Scientist: The target is glutathione S-transferase from Albimonas: MMKLRHAAASPFVRKVMVLLHETGQLEKVELENGSTSPLDPNPGNLAVNPLGKIPCLVTEAGAPIYDSRVITRYLDTLHEGTRLYPEGEALWPALVMEATGDAMMEAGVGIIYERRLREEAKRSEAWMAAQRGKIAQAMDKLESARFPEALDMGQVSVACALGYLDFRFPEWDWRSGRGSLAAWAKRMERRASFQSTAPA

The starting minibinder is: LSKLLNRLIRKQHRALMAAGAAVDAAEDAGDEEALEAAEAEYEVELYLHRTLIKLQSRAPPSGDDSFMTPEEREVFDFLKEKHAN

This is the structural model for those sequences.
Amino acid sequence: MMKLRHAAASPFVRKVMVLLHETGQLEKVELENGSTSPLDPNPGNLAVNPLGKIPCLVTEAGAPIYDSRVITRYLDTLHEGTRLYPEGEALWPALVMEATGDAMMEAGVGIIYERRLREEAKRSEAWMAAQRGKIAQAMDKLESARFPEALDMGQVSVACALGYLDFRFPEWDWRSGRGSLAAWAKRMERRASFQSTAPA
Amino acid sequence: LSKLLNRLIRKQHRALMAAGAAVDAAEDAGDEEALEAAEAEYEVELYLHRTLIKLQSRAPPSGDDSFMTPEEREVFDFLKEKHAN
């Protein structure tokens, strides 16, 4: 039985969970409470990842695998269904899109850490605005993007990023002016894998 | 606690998958009454599955279950009985 350091609020953990649901591998993985903070790392996470971050997978052989991109690539090799990392030339656009979604999530997490962990008087509004600007620019590019019909990890990553925005930044009206992206995100959120992994 | 929650998560995931398949079958058959019933059941199974995931995310290593709200306790107890066999 593989083990996953898990937290329901983590968008990077959600990427792994979506893959597990889509590929029928959830029953092969035990979830472990990996809830953590940069200022108070979970000792269970530190025992398997010296950076204390989640997600972290421990294989049946006891080998730690992290971060989310390495975990999802590894898990995608273990099933017989359609790969979420496409073969051939289609791989590279999928990886760029995964990197785009991951960077959006990283920027969003960074804003949350600034708001919650930094003393109010020391918070940088300019830095937070720059992070939000990066996310906005990414969404503007994605508004004109063509998403492949077959699900891939690039799409999973972007959908997880958008779900994280809804969860942590509900006051951001990111859908306004982005009708194509909004319609696509709605279709992704109707998938059982996304419904069952909503952040909490 | 954590091992029990993981066992319940796996069993409840199978129930959720079965409910999803019933939705697909009702759609393929074009039976609107069956579709409405299947969708209602899917929403119940989804709620139960999500509750288990949230409990697992908060379960302490000690196995103490006092963190559960009364609603979560009721769902947990129901699922233990539902998946007892």
């Amino acid at each position: 039985m593989m083990k996953l350091r898990h937290a329901a609020a983590s968008p990077f953990v959600r990427k792994v969970m979506v893959l597990l649901h889509e590929t029928g591998q959830l029953e092969k993985v035990e979830l472990e409470n990996g809830s953590t903070s940069p200022l108070d790392p979970n000792p269970g996470n530190l025992a398997v990842n010296p950076l204390g971050k989640i997600p972290c997978l421990v294989t049946e052989a006891g080998a730690p695998i992290y971060d989310s991109r390495v975990i999802t690539r590894y898990l995608d090799t273990l099933h017989e269904g359609t790969r979420l990392y496409p073969e051939g030339e289609a791989l590279w656009p999928a990886l760029v899109m995964e990197a785009t979604g991951d960077a959006m999530m990283e920027a969003g997490v960074g804003i949350i850490y600034e708001r919650r962990l930094r003393e109010e008087a020391k918070r940088s509004e300019a830095w937070m605005a720059a992070q939000r600007g990066k996310i906005a620019q990414a969404m503007d590019k994605l508004e004109s993007a063509r998403f492949p019909e077959a699900l891939d990890m690039g799409q999973v990553s972007v959908a997880c990023a958008l779900g994280y925005l809804d969860f942590r930044f509900p006051e951001w009206d990111w859908r306004s002016g982005r009708g194509s992206l909004a319609a696509w995100a709605k279709r992704m959120e109707r998938r059982a894998s996304f419904q069952s992994t909503a952040p909490a | 606690l954590s091992k029990l929650l993981n066992r319940l998560i796996r069993k409840q995931h199978r129930a959720l998958m079965a409910a999803g398949a019933a939705v697909d079958a009702a759609e393929d058959a074009g039976d609107e009454e069956a579709l409405e019933a299947a969708e209602a059941e899917y929403e119940v199974e989804l709620y139960l599955h999500r509750t288990l995931i949230k409990l697992q995310s908060r379960a302490p290593p000690s196995g103490d279950d006092s963190f559960m709200t009364p609603e979560e306790r009721e769902v947990f107890d129901f699922l233990k009985e539902k998946h007892a066999n």

Colleague: Every structure and change in binding here is a computed prediction, not a measurement.

Scientist: Would R58M hurt how this binder sticks to the target?

Colleague: No, it's predicted to have no real effect. Arginine and methionine at this spot on the binder's second helix both just graze target N33, so there is probably little to lose. The starting design remains the parent for the next mutant.

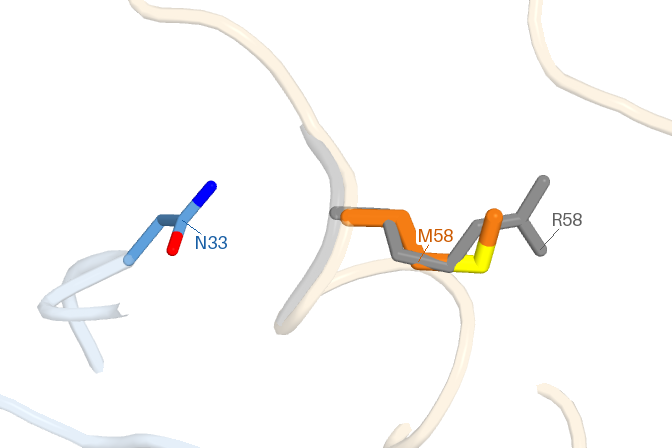
R58M beside target N33, with the old side chain gray, the new one orange and the target blue. Throughout, dashed lines are the polar contacts of just the one model drawn; the discussion ignores those that don't recur across predictions.

Scientist: Does the binder bind better with I53K?

Colleague: No, predicted binding is far worse. I53, also on helix 2, lightly touches target H6, M17 and L31, while the lysine mutant has no reliable bound arrangement. Putting a charge into that largely nonpolar patch is probably costly.

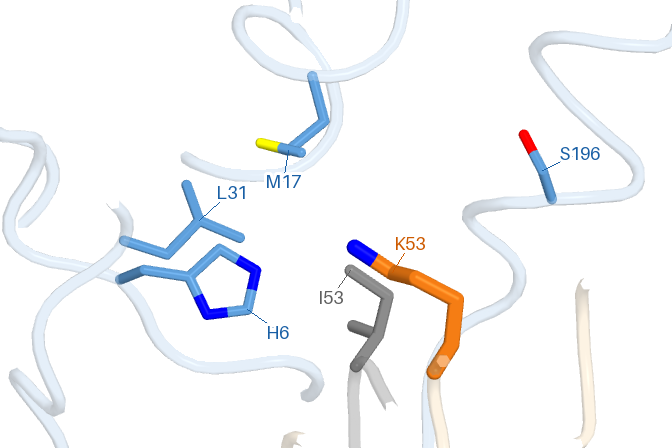
I53K with target H6, M17, L31 and S196.

Scientist: With N6F, would you call the binder stronger or weaker?

Colleague: Much weaker, by prediction. N6, on helix 1, rests against target E30 and hydrogen-bonds to the backbone of target L31. Phenylalanine is bulkier and its ring cannot make that bond, which may be why the mutant can't be placed on the target with confidence.

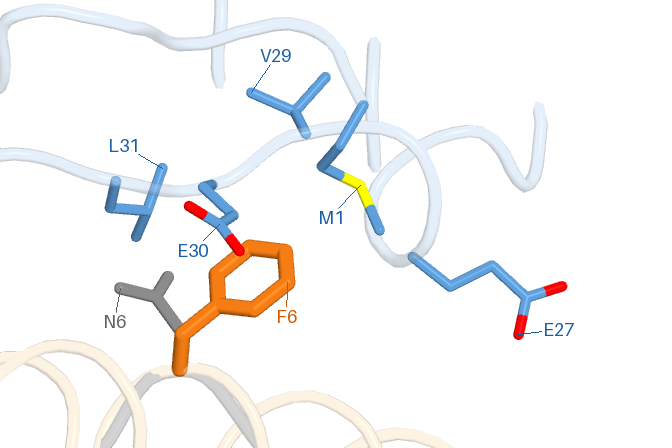
N6F laid onto the parent's pose, with target M1, E27, V29, E30 and L31.

Scientist: Is the S57N mutant better, worse or the same as the parent?

Colleague: Far worse in the prediction, with no dependable pose. S57, on helix 2, hydrogen-bonds to target H6 and the backbone of target A8, while its own backbone bonds to target N33 and S35. Asparagine is polar too, but may be too large for such a close network.

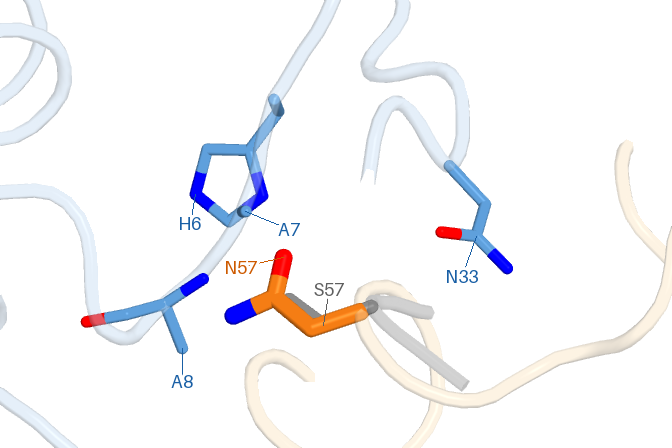
S57N laid onto the parent's pose, with target H6, A7, A8 and N33.

Scientist: Does Q56K leave affinity intact?

Colleague: No, predicted affinity drops sharply. Q56, on helix 2, lies against target L31 and E32 and hydrogen-bonds to the L31 backbone. With lysine, the binder's placement becomes uncertain. A charge may be unwelcome beside that leucine, even with a glutamate nearby.

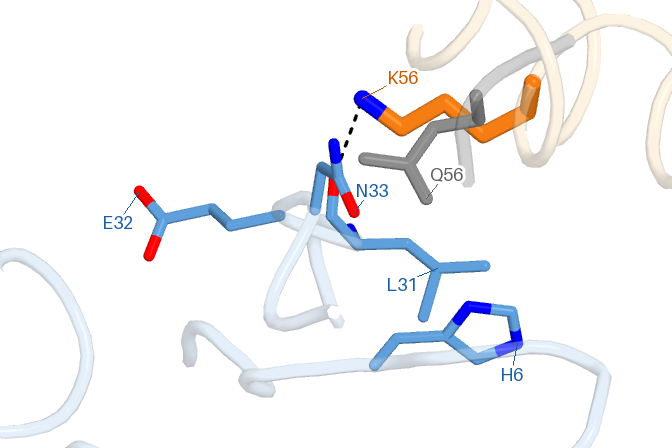
Q56K with target H6, L31, E32 and N33.

Scientist: Would R58H hurt binding?

Colleague: No, little change is expected. Histidine brushes target N33 as arginine does. Binder K54 loses its contact with target A200, at no apparent cost. The starting design is still the parent.

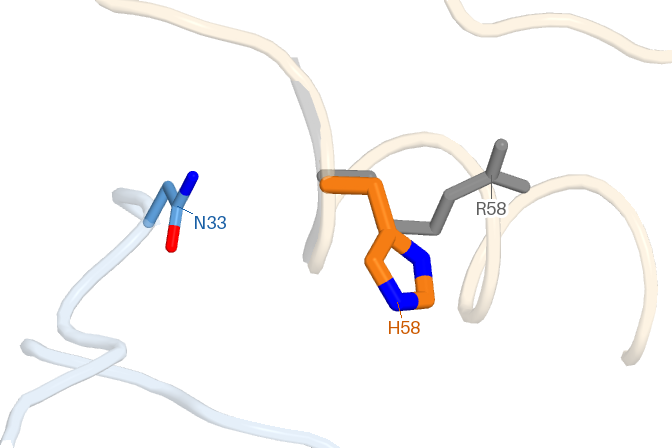
R58H beside target N33.

Scientist: Does the binder hold the target better with Q56V?

Colleague: Yes, it's predicted to bind better, and this mutant becomes the parent. Valine stays against target L31, giving up the backbone hydrogen bond and the contact with target E32. Elsewhere, binder R50 gains a contact with target S196 but loses its bond to the backbone of target Q195, and binder H13 loses its bond to target H21. Taken with the lysine result, this suggests that a compact nonpolar group beside L31 is worth more than glutamine's hydrogen bond.

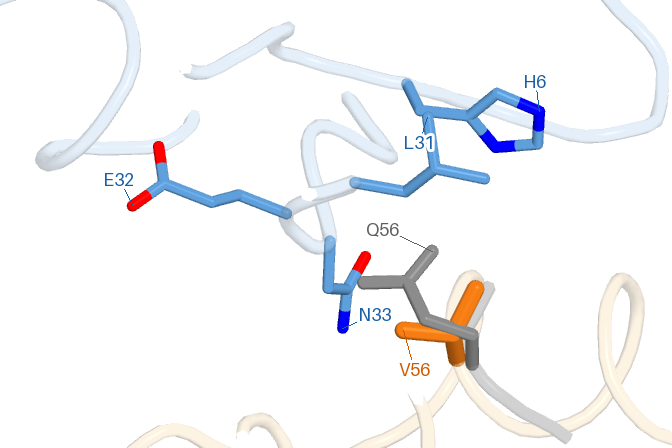
Q56V with target H6, L31, E32 and N33.

Scientist: Would G20Y make a stronger or weaker binder?

Colleague: Neither; predicted binding is comparable, so the parent stays. G20, on helix 1, makes no consistent contact with the target. Tyrosine reaches target A192, but that extra touch seems to add little.

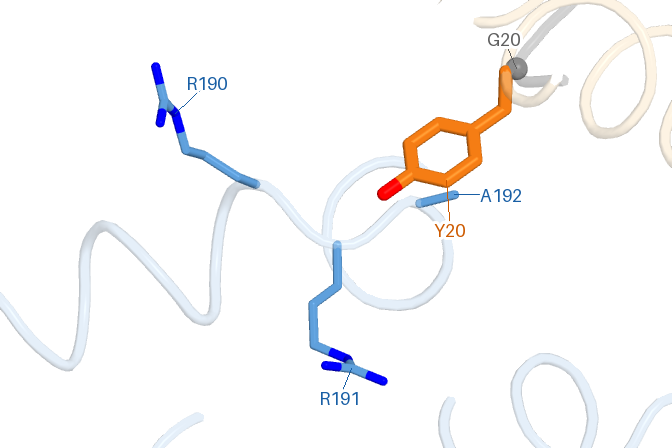
G20Y with target R190, R191 and A192.

Scientist: Is R14L better, worse or the same for binding?

Colleague: About the same, as modelled. R14, on helix 1, lies against target E27 and forms a salt bridge with it, whereas leucine has no lasting contact. Binder R50 also trades target S196 for a bond to the backbone of target Q195. The salt bridge looks dispensable.

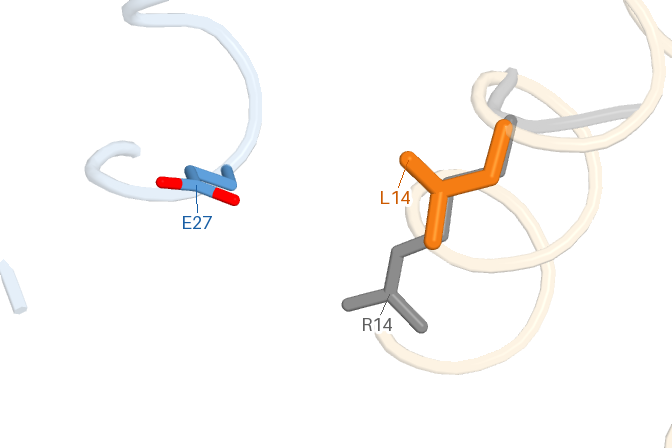
R14L beside target E27.

Scientist: Is affinity preserved with R14K?

Colleague: Yes, predicted affinity is intact. Lysine keeps the positive charge and the salt bridge to target E27, though not arginine's packing. Since leucine is tolerated too, this position seems permissive. The parent keeps R14.

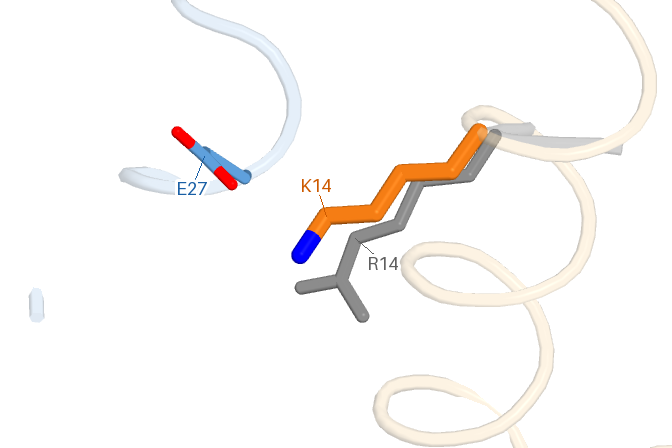
R14K beside target E27.

Scientist: Would H49Y hurt the binder's grip?

Colleague: No, it's actually predicted to help. In the parent, H49 on helix 2 sits against target S196. Tyrosine keeps that contact, adds packing against target H21 and L26, and hydrogen-bonds to H21. Binder L46 and R50 both lose touch with S196, but the longer, hydroxyl-tipped aromatic side chain plausibly fills this space better. H49Y joins Q56V in the parent.

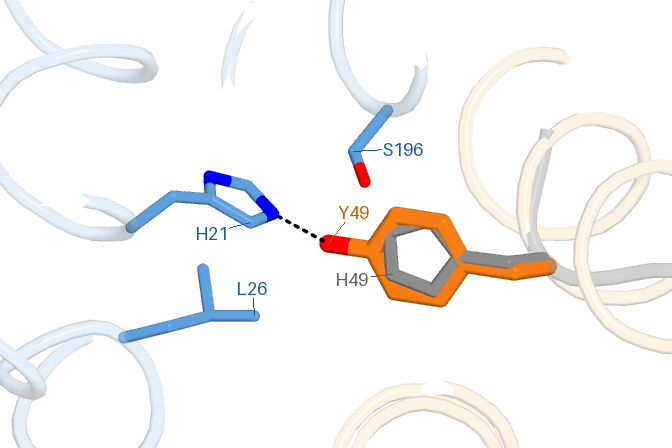
H49Y with target H21, L26 and S196.

Scientist: Does it bind better with K54R?

Colleague: No, the prediction is about the same. K54, on helix 2, leans on target A200, and arginine, similarly long and positive, does likewise.

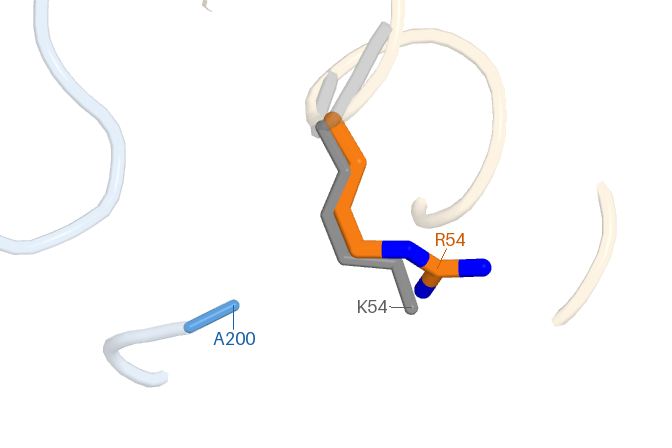
K54R beside target A200.

Scientist: If I53S were made, would the binder be stronger or weaker?

Colleague: Weaker, by prediction. Serine still skims target H6 but loses isoleucine's light contacts with target M17 and L31. Binder R50 regains its bond to the backbone of target Q195, apparently without making up the loss. As with lysine, the likely lesson is that this spot needs nonpolar bulk.

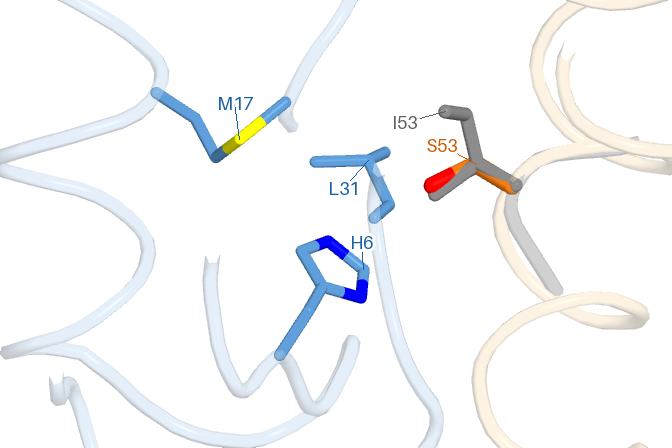
I53S with target H6, M17 and L31.

Scientist: And is I53L better, worse or the same as the parent?

Colleague: Computed binding is about the same. Leucine settles against target M17 in place of isoleucine's lighter contacts, and binder R50 again bonds to the backbone of target Q195. That fits a need for a hydrophobic side chain of roughly this size. The parent keeps I53.

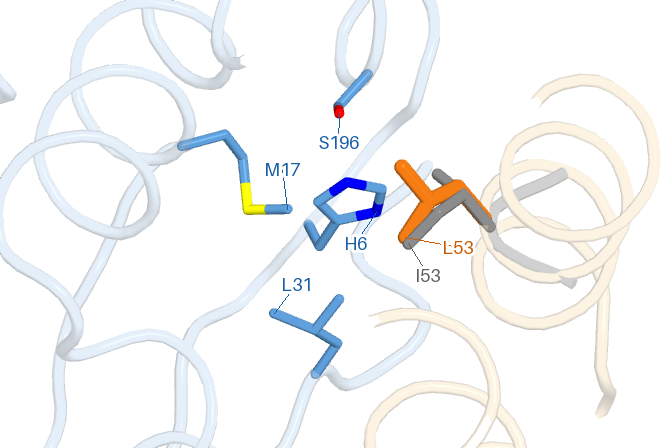
I53L with target H6, M17, L31 and S196.

Scientist: Does K54M leave affinity intact?

Colleague: Yes, predicted affinity is about level. Methionine keeps the contact with target A200 and adds target A8. Binder R50 also gains contacts with target S196 and T197, including a bond to the S196 backbone. The contacts don't explain why these additions bring no benefit.

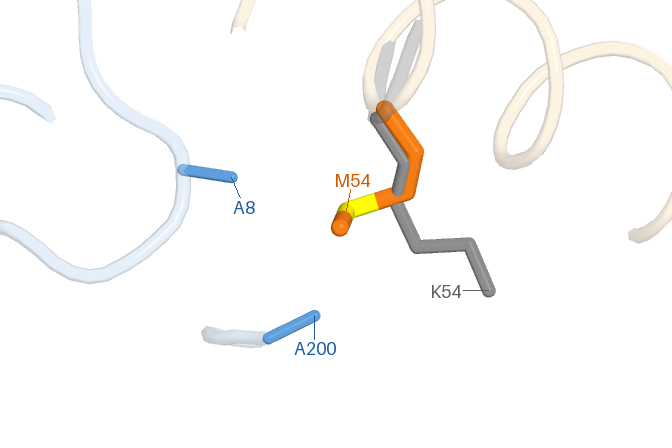
K54M with target A8 and A200.

Scientist: Would R50L hurt binding?

Colleague: No, no real effect is predicted. R50, on helix 2, rests on target A198, while leucine meets target S196 instead, and binder H13 recovers its hydrogen bond to target H21. R50 changes partners from mutant to mutant, which suggests it is no anchor.

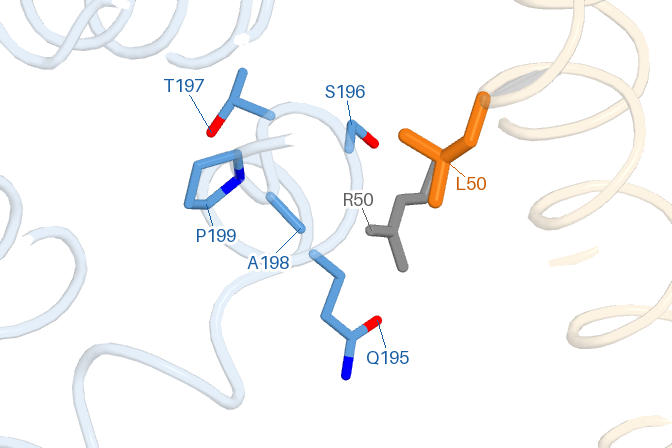
R50L with target Q195, S196, T197, A198 and P199.

Scientist: Does the binder bind better with K54A?

Colleague: No, it's expected to bind about the same, and the parent is unchanged. Alanine gives up the contact with target A200. With lysine, arginine, methionine and alanine all comparable, neither charge nor length seems to matter much here.

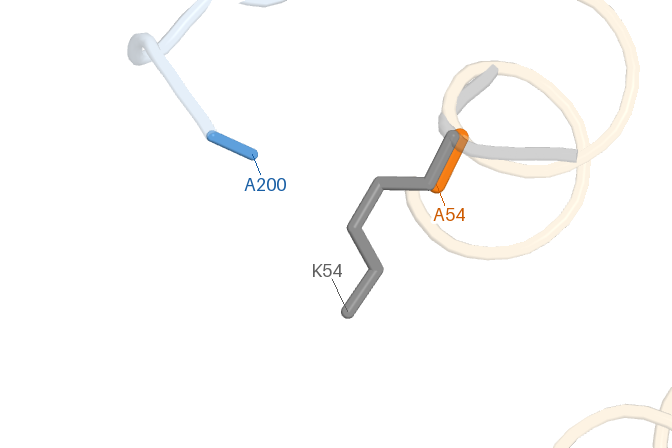
K54A beside target A200.

Scientist: Which design is best overall?

Colleague: The one carrying Q56V+H49Y. It has a confidently modelled interface and is predicted to bind far better than the starting design.

Its sequence is: LSKLLNRLIRKQHRALMAAGAAVDAAEDAGDEEALEAAEAEYEVELYLYRTLIKLVSRAPPSGDDSFMTPEEREVFDFLKEKHAN

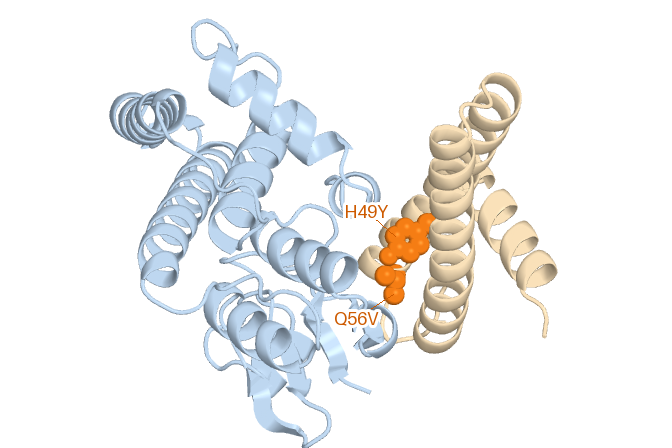
The final complex, with the target pale blue, the binder pale orange and the Q56V+H49Y side chains as orange spheres.

Scientist: So what does this target want from a binder?

Colleague: On binder helix 2, the predictions favor tyrosine at 49, spanning target H21, L26 and S196, and a compact nonpolar valine at 56 against target L31. They favor isoleucine or leucine at 53, near target M17, even though isoleucine's contacts look slight. They also favor keeping two small polar binder residues: N6, bonded to the backbone of target L31, and S57, bonded to target H6 and the A8 backbone. Each of those two rests on a single replacement.

Binder positions 14, 20, 50, 54 and 58 tolerate the mutations tried, so gaining or losing a contact need not change predicted binding. The changes to avoid are lysine at 53 or 56, serine at 53, phenylalanine at 6 and asparagine at 57.